# Editing a minibinder against a Bacteroidota response regulator

The target is a response regulator from Bacteroidota, possibly a single domain of it.

Target sequence: MRKIFLLEDDEGIREVLEILLTSEDYIVESFASIAEFRNRDTSTLPDLYLFDVMLPDGSGIALCRELKLNSDDEEVPVIIMSAHASLGDLKGICEPENFISKPFDISELLERIQSALV

Starting binder: SELERLIKVLFEIAVNDAGMPEKLAEAFAAVARKHQTKEAAHFLLAAMKYAAEKRFGKDEKEIEKVHKKVDELKEKIFKAIEELKRRQ

Backbone model:
Amino acid sequence: MRKIFLLEDDEGIREVLEILLTSEDYIVESFASIAEFRNRDTSTLPDLYLFDVMLPDGSGIALCRELKLNSDDEEVPVIIMSAHASLGDLKGICEPENFISKPFDISELLERIQSALV
Amino acid sequence: SELERLIKVLFEIAVNDAGMPEKLAEAFAAVARKHQTKEAAHFLLAAMKYAAEKRFGKDEKEIEKVHKKVDELKEKIFKAIEELKRRQ
Repeated sequence: MRKIFLLEDDEGIREVLEILLTSEDYIVESFASIAEFRNRDTSTLPDLYLFDVMLPDGSGIALCRELKLNSDDEEVPVIIMSAHASLGDLKGICEPENFISKPFDISELLERIQSALV
Repeated sequence: SELERLIKVLFEIAVNDAGMPEKLAEAFAAVARKHQTKEAAHFLLAAMKYAAEKRFGKDEKEIEKVHKKVDELKEKIFKAIEELKRRQ
């Protein structure tokens, strides 16, 4: 089973996504803040990171850039969930297909995840 | 409450119309009871629409019947959430 690290500060949205992704046979570990994410067990990597852009203690885009510069994490795909994120902020770090706009179709989210994991 | 009644309707539509397994539909209903926000409700209702698409495939008429029920439920749930927050 593939593993997803979910970073989303809204507890209701986080729980819905945990339930949805688990029902699609993913293993989900979720985090409410960047600080919580930094305290994660780094002995294993997920198969995909799923980040919200707007977090109480920073930006999911900035965290994506940080991960892509780290040799341990650079190969792990990142999908960014955003209402208004600019593609210019992701230039050179994240590909356009790594973006999904809120509100999004569930089928679009699942298709993006499946594509990123190929 | 009106929201509690609507969450029961959510469960019934999820199982009977959208074809969600009962365990999954109960989990969705529990999230709706716990959080009572438009944001969480939006994602739950979108997941029900997706389930109908999976169930009915190319049968666009059956999909639209479920989507219409979900859209009508959405409006009622959003109104009930607004009323609940106004009383607080």

Every structure and every change in binding described here comes from a computer model's assessment of each variant's interface, and none is measured.

## Round 1: H42W

How does H42W affect the binder's recognition of the target?

Prediction: Recognition looks essentially the same.

H42, on the binder's third helix, rests against P103 in a target loop. Tryptophan offers a larger ring but finds no additional partner. The starting design remains the running best.

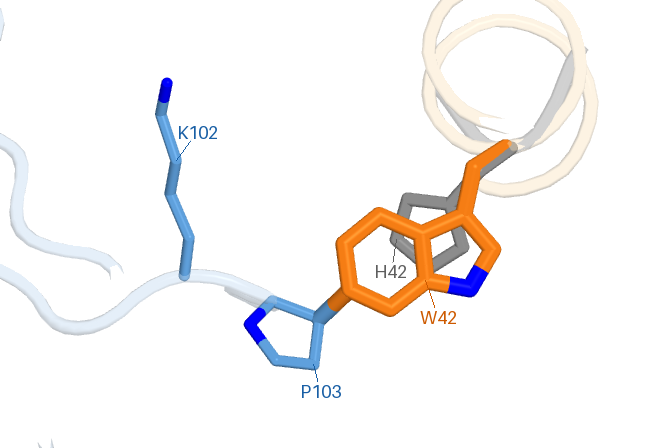
H42W beside target K102 and P103, with the old side chain in gray, the new one in orange and target residues in blue. Only one of the repeated predictions is pictured each time, with dashes for its possible hydrogen bonds; the text goes by what most predictions agree on, which may be fewer bonds.

## Round 2: Y50K

Suppose Y50K goes in: what happens to binding?

Prediction: Binding decreases sharply.

Y50, also on the third helix, lies against the target's I106, S107 and L110. With lysine there, the binder cannot be placed reliably, so its new contacts are unknown. A flexible, charged side chain is probably a poor substitute for a ring covering this largely nonpolar patch. Y50 stays.

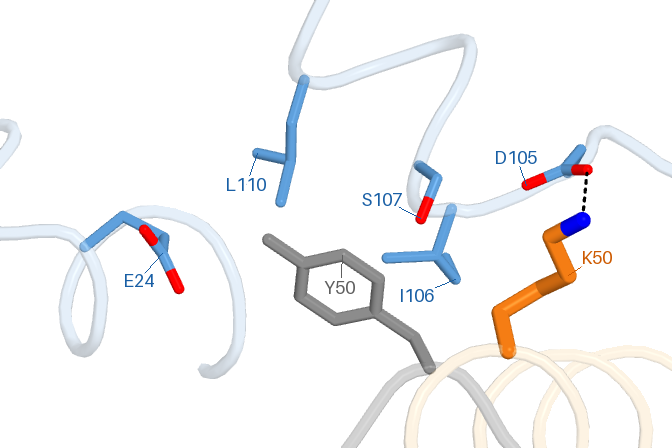
Y50K with target E24, D105, I106, S107 and L110.

## Round 3: L24V

Does L24V undermine what the running best already does well?

Prediction: No, it keeps pace.

L24, on the binder's second helix, meets target S23, while the shorter valine only grazes I19 and S23. Loosening this contact alone seems to cost little. The edit is not carried forward.

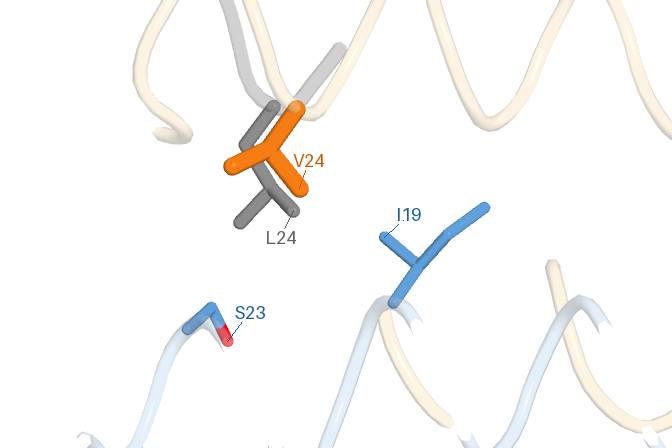
L24V near target I19 and S23.

## Round 4: L44I

In brief, what is the effect of L44I on binding?

Prediction: Strongly positive.

Both side chains at this third-helix position press against target V16. Elsewhere, binder F28 now reaches target V16 and L20 as well as I19, and binder E39 comes near the target's like-charged D10. Isoleucine branches closer to the backbone than leucine, and that shape may let the neighbouring nonpolar surfaces fit more closely. L44I enters the running best.

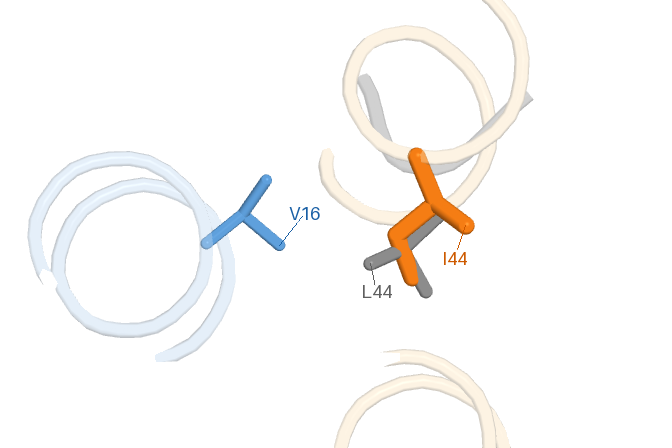
L44I beside target V16.

## Round 5: F28W/F43R

Is F28W/F43R harmful or helpful?

Prediction: Very harmful, apparently.

Binder F28, on the second helix, covers target V16, I19 and L20, while binder F43, on the third, covers I13, V16 and F104. The variant yields no trustworthy bound arrangement. Tryptophan may be too bulky, or arginine may bring a charge into nonpolar surroundings, but their effects cannot be separated. Both edits are dropped.

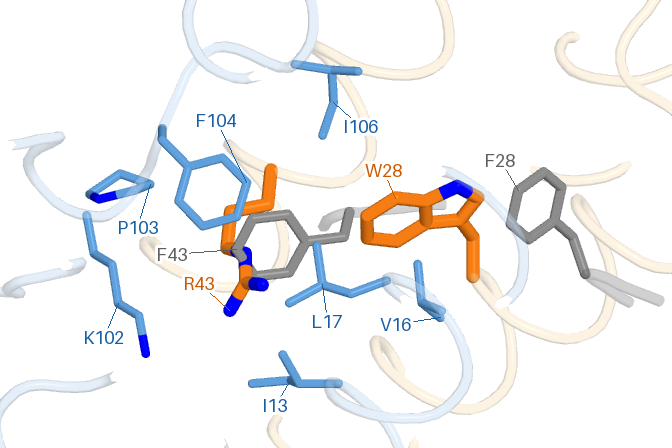
F28W/F43R with target residues including I13, V16, L17 and F104.

## Round 6: A27K/F28Y

What does A27K/F28Y do to recognition of the target?

Prediction: Recognition improves.

On the binder's second helix, K27 leans on target I19 as alanine does. Y28 keeps the contacts with target V16 and I19, and trades packing against L20 for a hydrogen bond to its backbone. That bond could explain the gain, as could lysine's longer chain lying along I19, and neither edit is tested alone. Both join L44I in the running best, where binder E39 is no longer close to target D10.

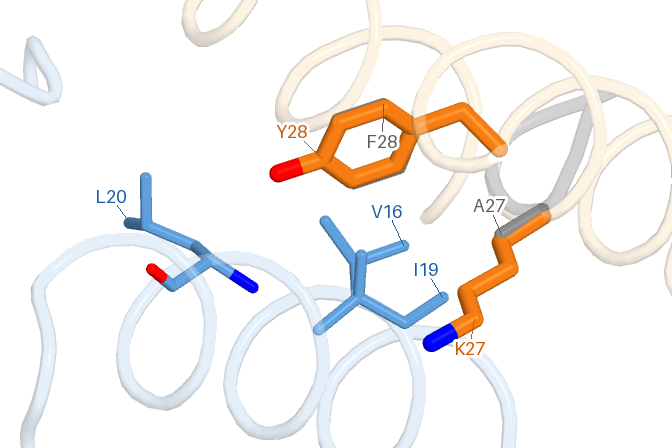
A27K/F28Y with target V16, I19 and L20.

## Round 7: H42E

If H42E is introduced, what happens to binding?

Prediction: Binding stays put.

Glutamate takes over histidine's contact with target P103. Further along the third helix, binder E53 gains a hydrogen bond to target S107 but also approaches the negatively charged D105, so attraction and repulsion may offset each other. The running best keeps H42.

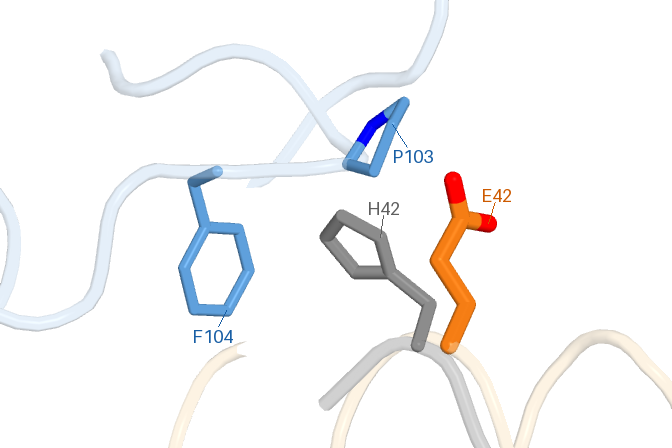
H42E beside target P103 and F104.

## Round 8: L24W

Does L24W undercut the running best?

Prediction: No, it holds level.

Tryptophan keeps leucine's contact with target S23 and extends to T22. These small polar residues probably offer a large ring little to bury, a reminder that an added contact need not help. L24 stays.

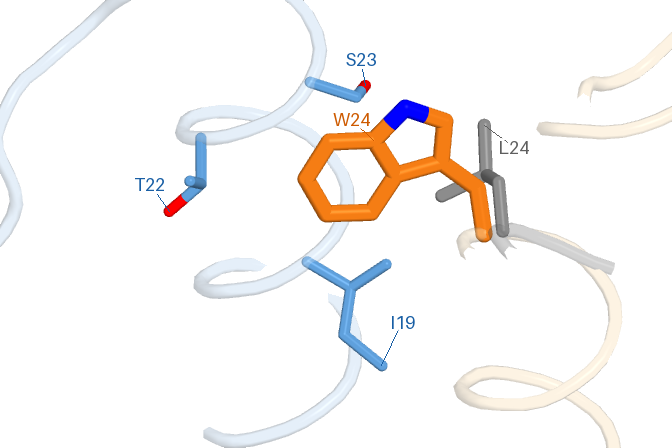
L24W with target I19, T22 and S23.

## Round 9: A46W/E53S

What is the effect of A46W/E53S on binding?

Prediction: Negative.

Both positions lie on the binder's third helix. A46 touches target I106, whereas tryptophan spreads across P103, F104 and I106, and binder F43 newly reaches target L17. Serine at 53 loses glutamate's faint touch on target S107. Despite the wider contact, the bulky ring may disturb how the helix sits, although E53S could also be responsible. Neither edit is kept.

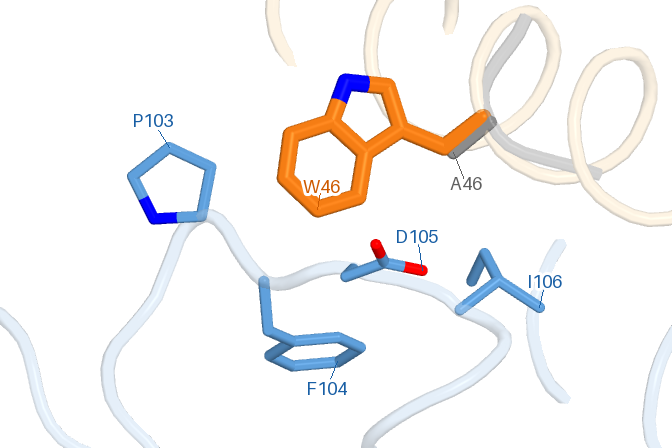
A46W with target P103, F104, D105 and I106.

## Round 10: F43Y

Is F43Y harmful or helpful?

Prediction: Helpful, apparently.

Tyrosine sits against the same target residues as phenylalanine: I13, V16 and F104. It preserves the aromatic ring and adds a hydroxyl, but no new hydrogen bond to the target appears, so the contacts leave the gain unexplained. F43Y joins the running best.

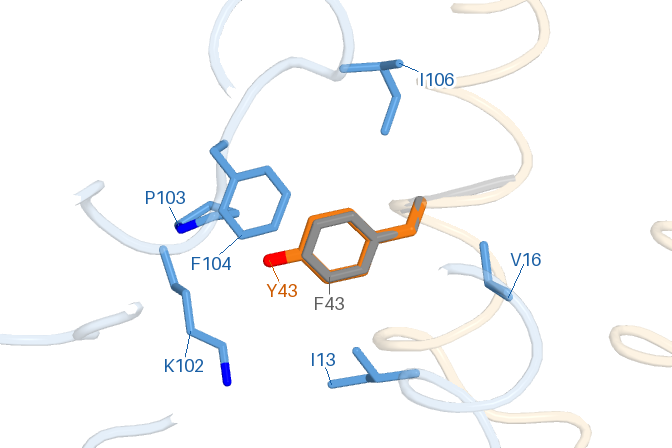
F43Y among target residues including I13, V16 and F104.

## Round 11: E39L

How well does the binder recognise the target with E39L?

Prediction: Recognition suffers.

E39, on the third helix, lies against target I13, and so does leucine. A nonpolar side chain might seem the natural partner for isoleucine, yet the variant loses the contact between binder Y28 and target V16. This suggests a small shift in how the binder sits. E39 stays.

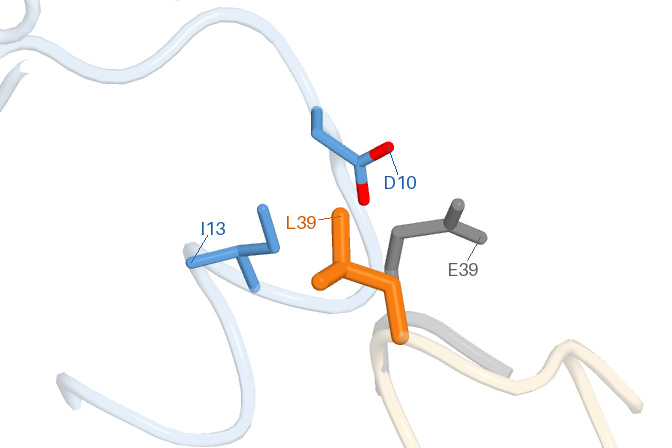
E39L near target D10 and I13.

## Round 12: L24T/A46F

Suppose L24T/A46F goes in: what happens to binding?

Prediction: Binding decreases.

Threonine gives up leucine's contact with target S23 and only brushes I19. Phenylalanine at 46 meets target F104 and D105 in place of I106, and binder H35 stops packing against target E15. As in round 9, a large ring at 46 may fit poorly, but again a second edit clouds the cause. The running best is unchanged.

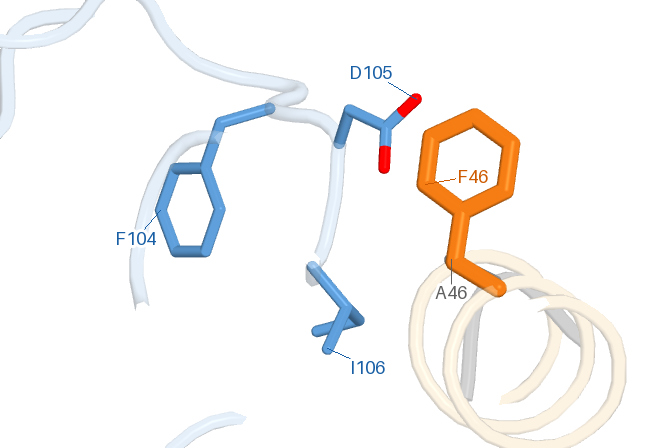
A46F beside target F104, D105 and I106.

## Round 13: H42I

Does H42I undermine the running best's hold on the target?

Prediction: No, it keeps pace.

Histidine rests on target P103, while isoleucine scarcely reaches it. Taken with the tryptophan and glutamate results, this suggests that little depends on the side chain at 42. The edit is left behind.

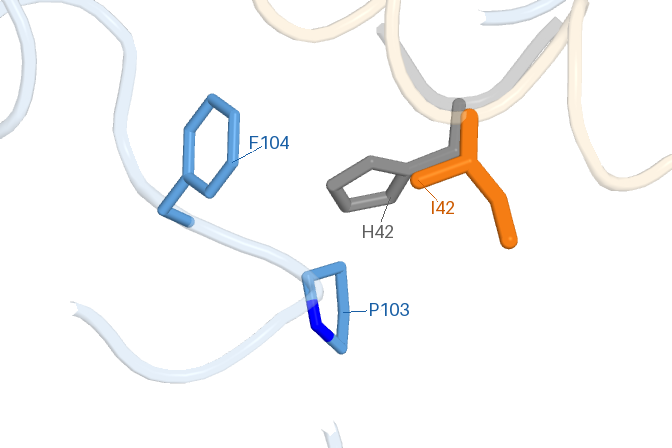
H42I near target P103 and F104.

## Round 14: E53Q

What is the effect of E53Q on binding?

Prediction: Neutral.

Glutamine removes the charge while keeping roughly the same shape, and both side chains merely skim target S107. The charge seems to matter little at such a marginal contact. E53 stays.

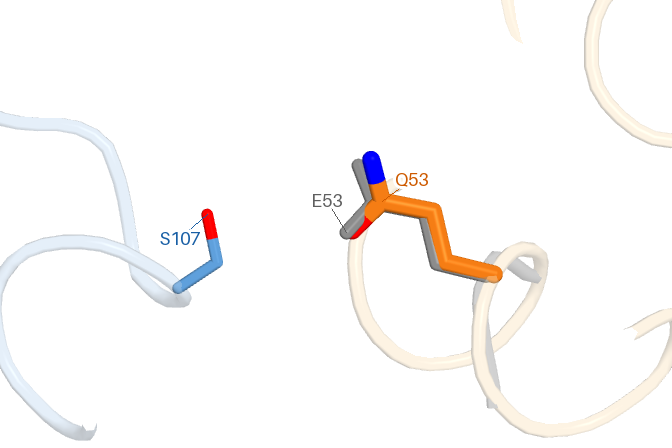
E53Q beside target S107.

## Round 15: Q36E

Is Q36E harmful or helpful?

Prediction: Neither, apparently.

Position 36 lies in the loop between the binder's second and third helices, where neither residue makes lasting contact with the target. Elsewhere, binder H42 gains a hydrogen bond to the backbone of target F104, while binder H35 loses its packing against target E15. These shifts may balance out. The running best keeps Q36.

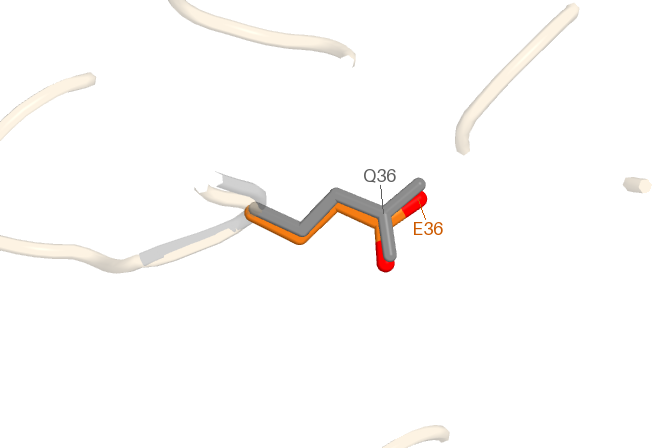
Q36E, with no target residue near enough to be drawn.

## Round 16: L24I/H42E

How does L24I/H42E affect recognition of the target?

Prediction: Recognition suffers.

Isoleucine replaces leucine's packing against target S23 with a light touch on I19 and S23. E42 keeps the contact with target P103, and binder E53 again bonds to target S107 while nearing the like-charged D105. H42E alone is neutral in round 7, but that design lacks F43Y, so the loss cannot be pinned on L24I. Small costs may be adding up. Neither edit is kept.

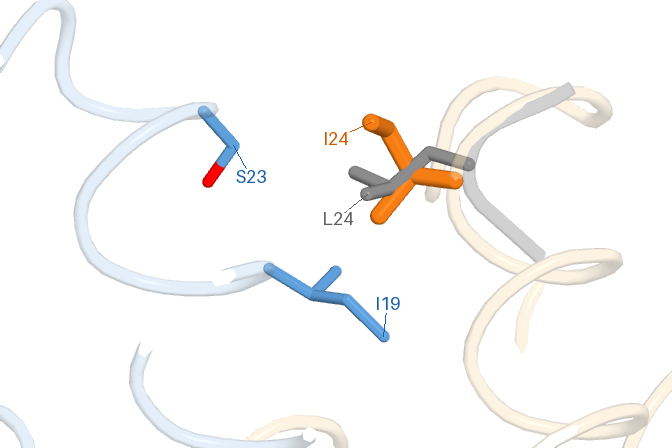
L24I near target I19 and S23.

## The overall best design

The overall best is the design from round 10, carrying A27K/F28Y/F43Y/L44I. It is predicted to bind far better than the start, with a confidently modelled interface.

Final binder: SELERLIKVLFEIAVNDAGMPEKLAEKYAAVARKHQTKEAAHYILAAMKYAAEKRFGKDEKEIEKVHKKVDELKEKIFKAIEELKRRQ

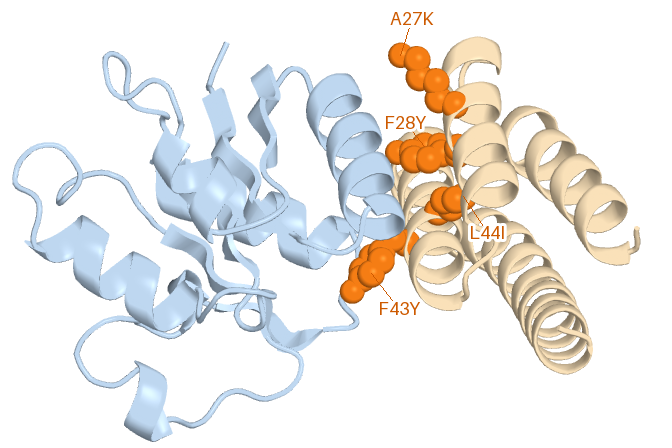
The whole final complex, with the target in pale blue, the binder in pale orange and the side chains that differ from the start as orange spheres.

## What this target wants from a binder

The predictions favor two binder helices covering the target's nonpolar surface around I13, V16, I19, F104 and I106 with well-fitted side chains. On the binder, they prefer isoleucine to leucine at 44, against target V16, and tyrosine to phenylalanine at 43, against I13, V16 and F104. They also favor binder K27 and Y28 as a pair over target I19, with the tyrosine bonding to the backbone of L20, and keeping binder Y50 over target I106, S107 and L110.

Polar contacts border this core. Binder K34 forms salt bridges with target E11 and E15, binder H35 hydrogen bonds to E15, and binder K54 pairs with target E24, though no round tests these positions. At binder position 39, glutamate is favored over leucine.

The predictions argue against lysine at 50 and, less certainly because the edits come in pairs, against arginine at 43, tryptophan at 28 and large rings in place of A46. The single edits tried at binder positions 24, 36, 42 and 53 make little predicted difference, but positions that tolerate change separately may not tolerate it together.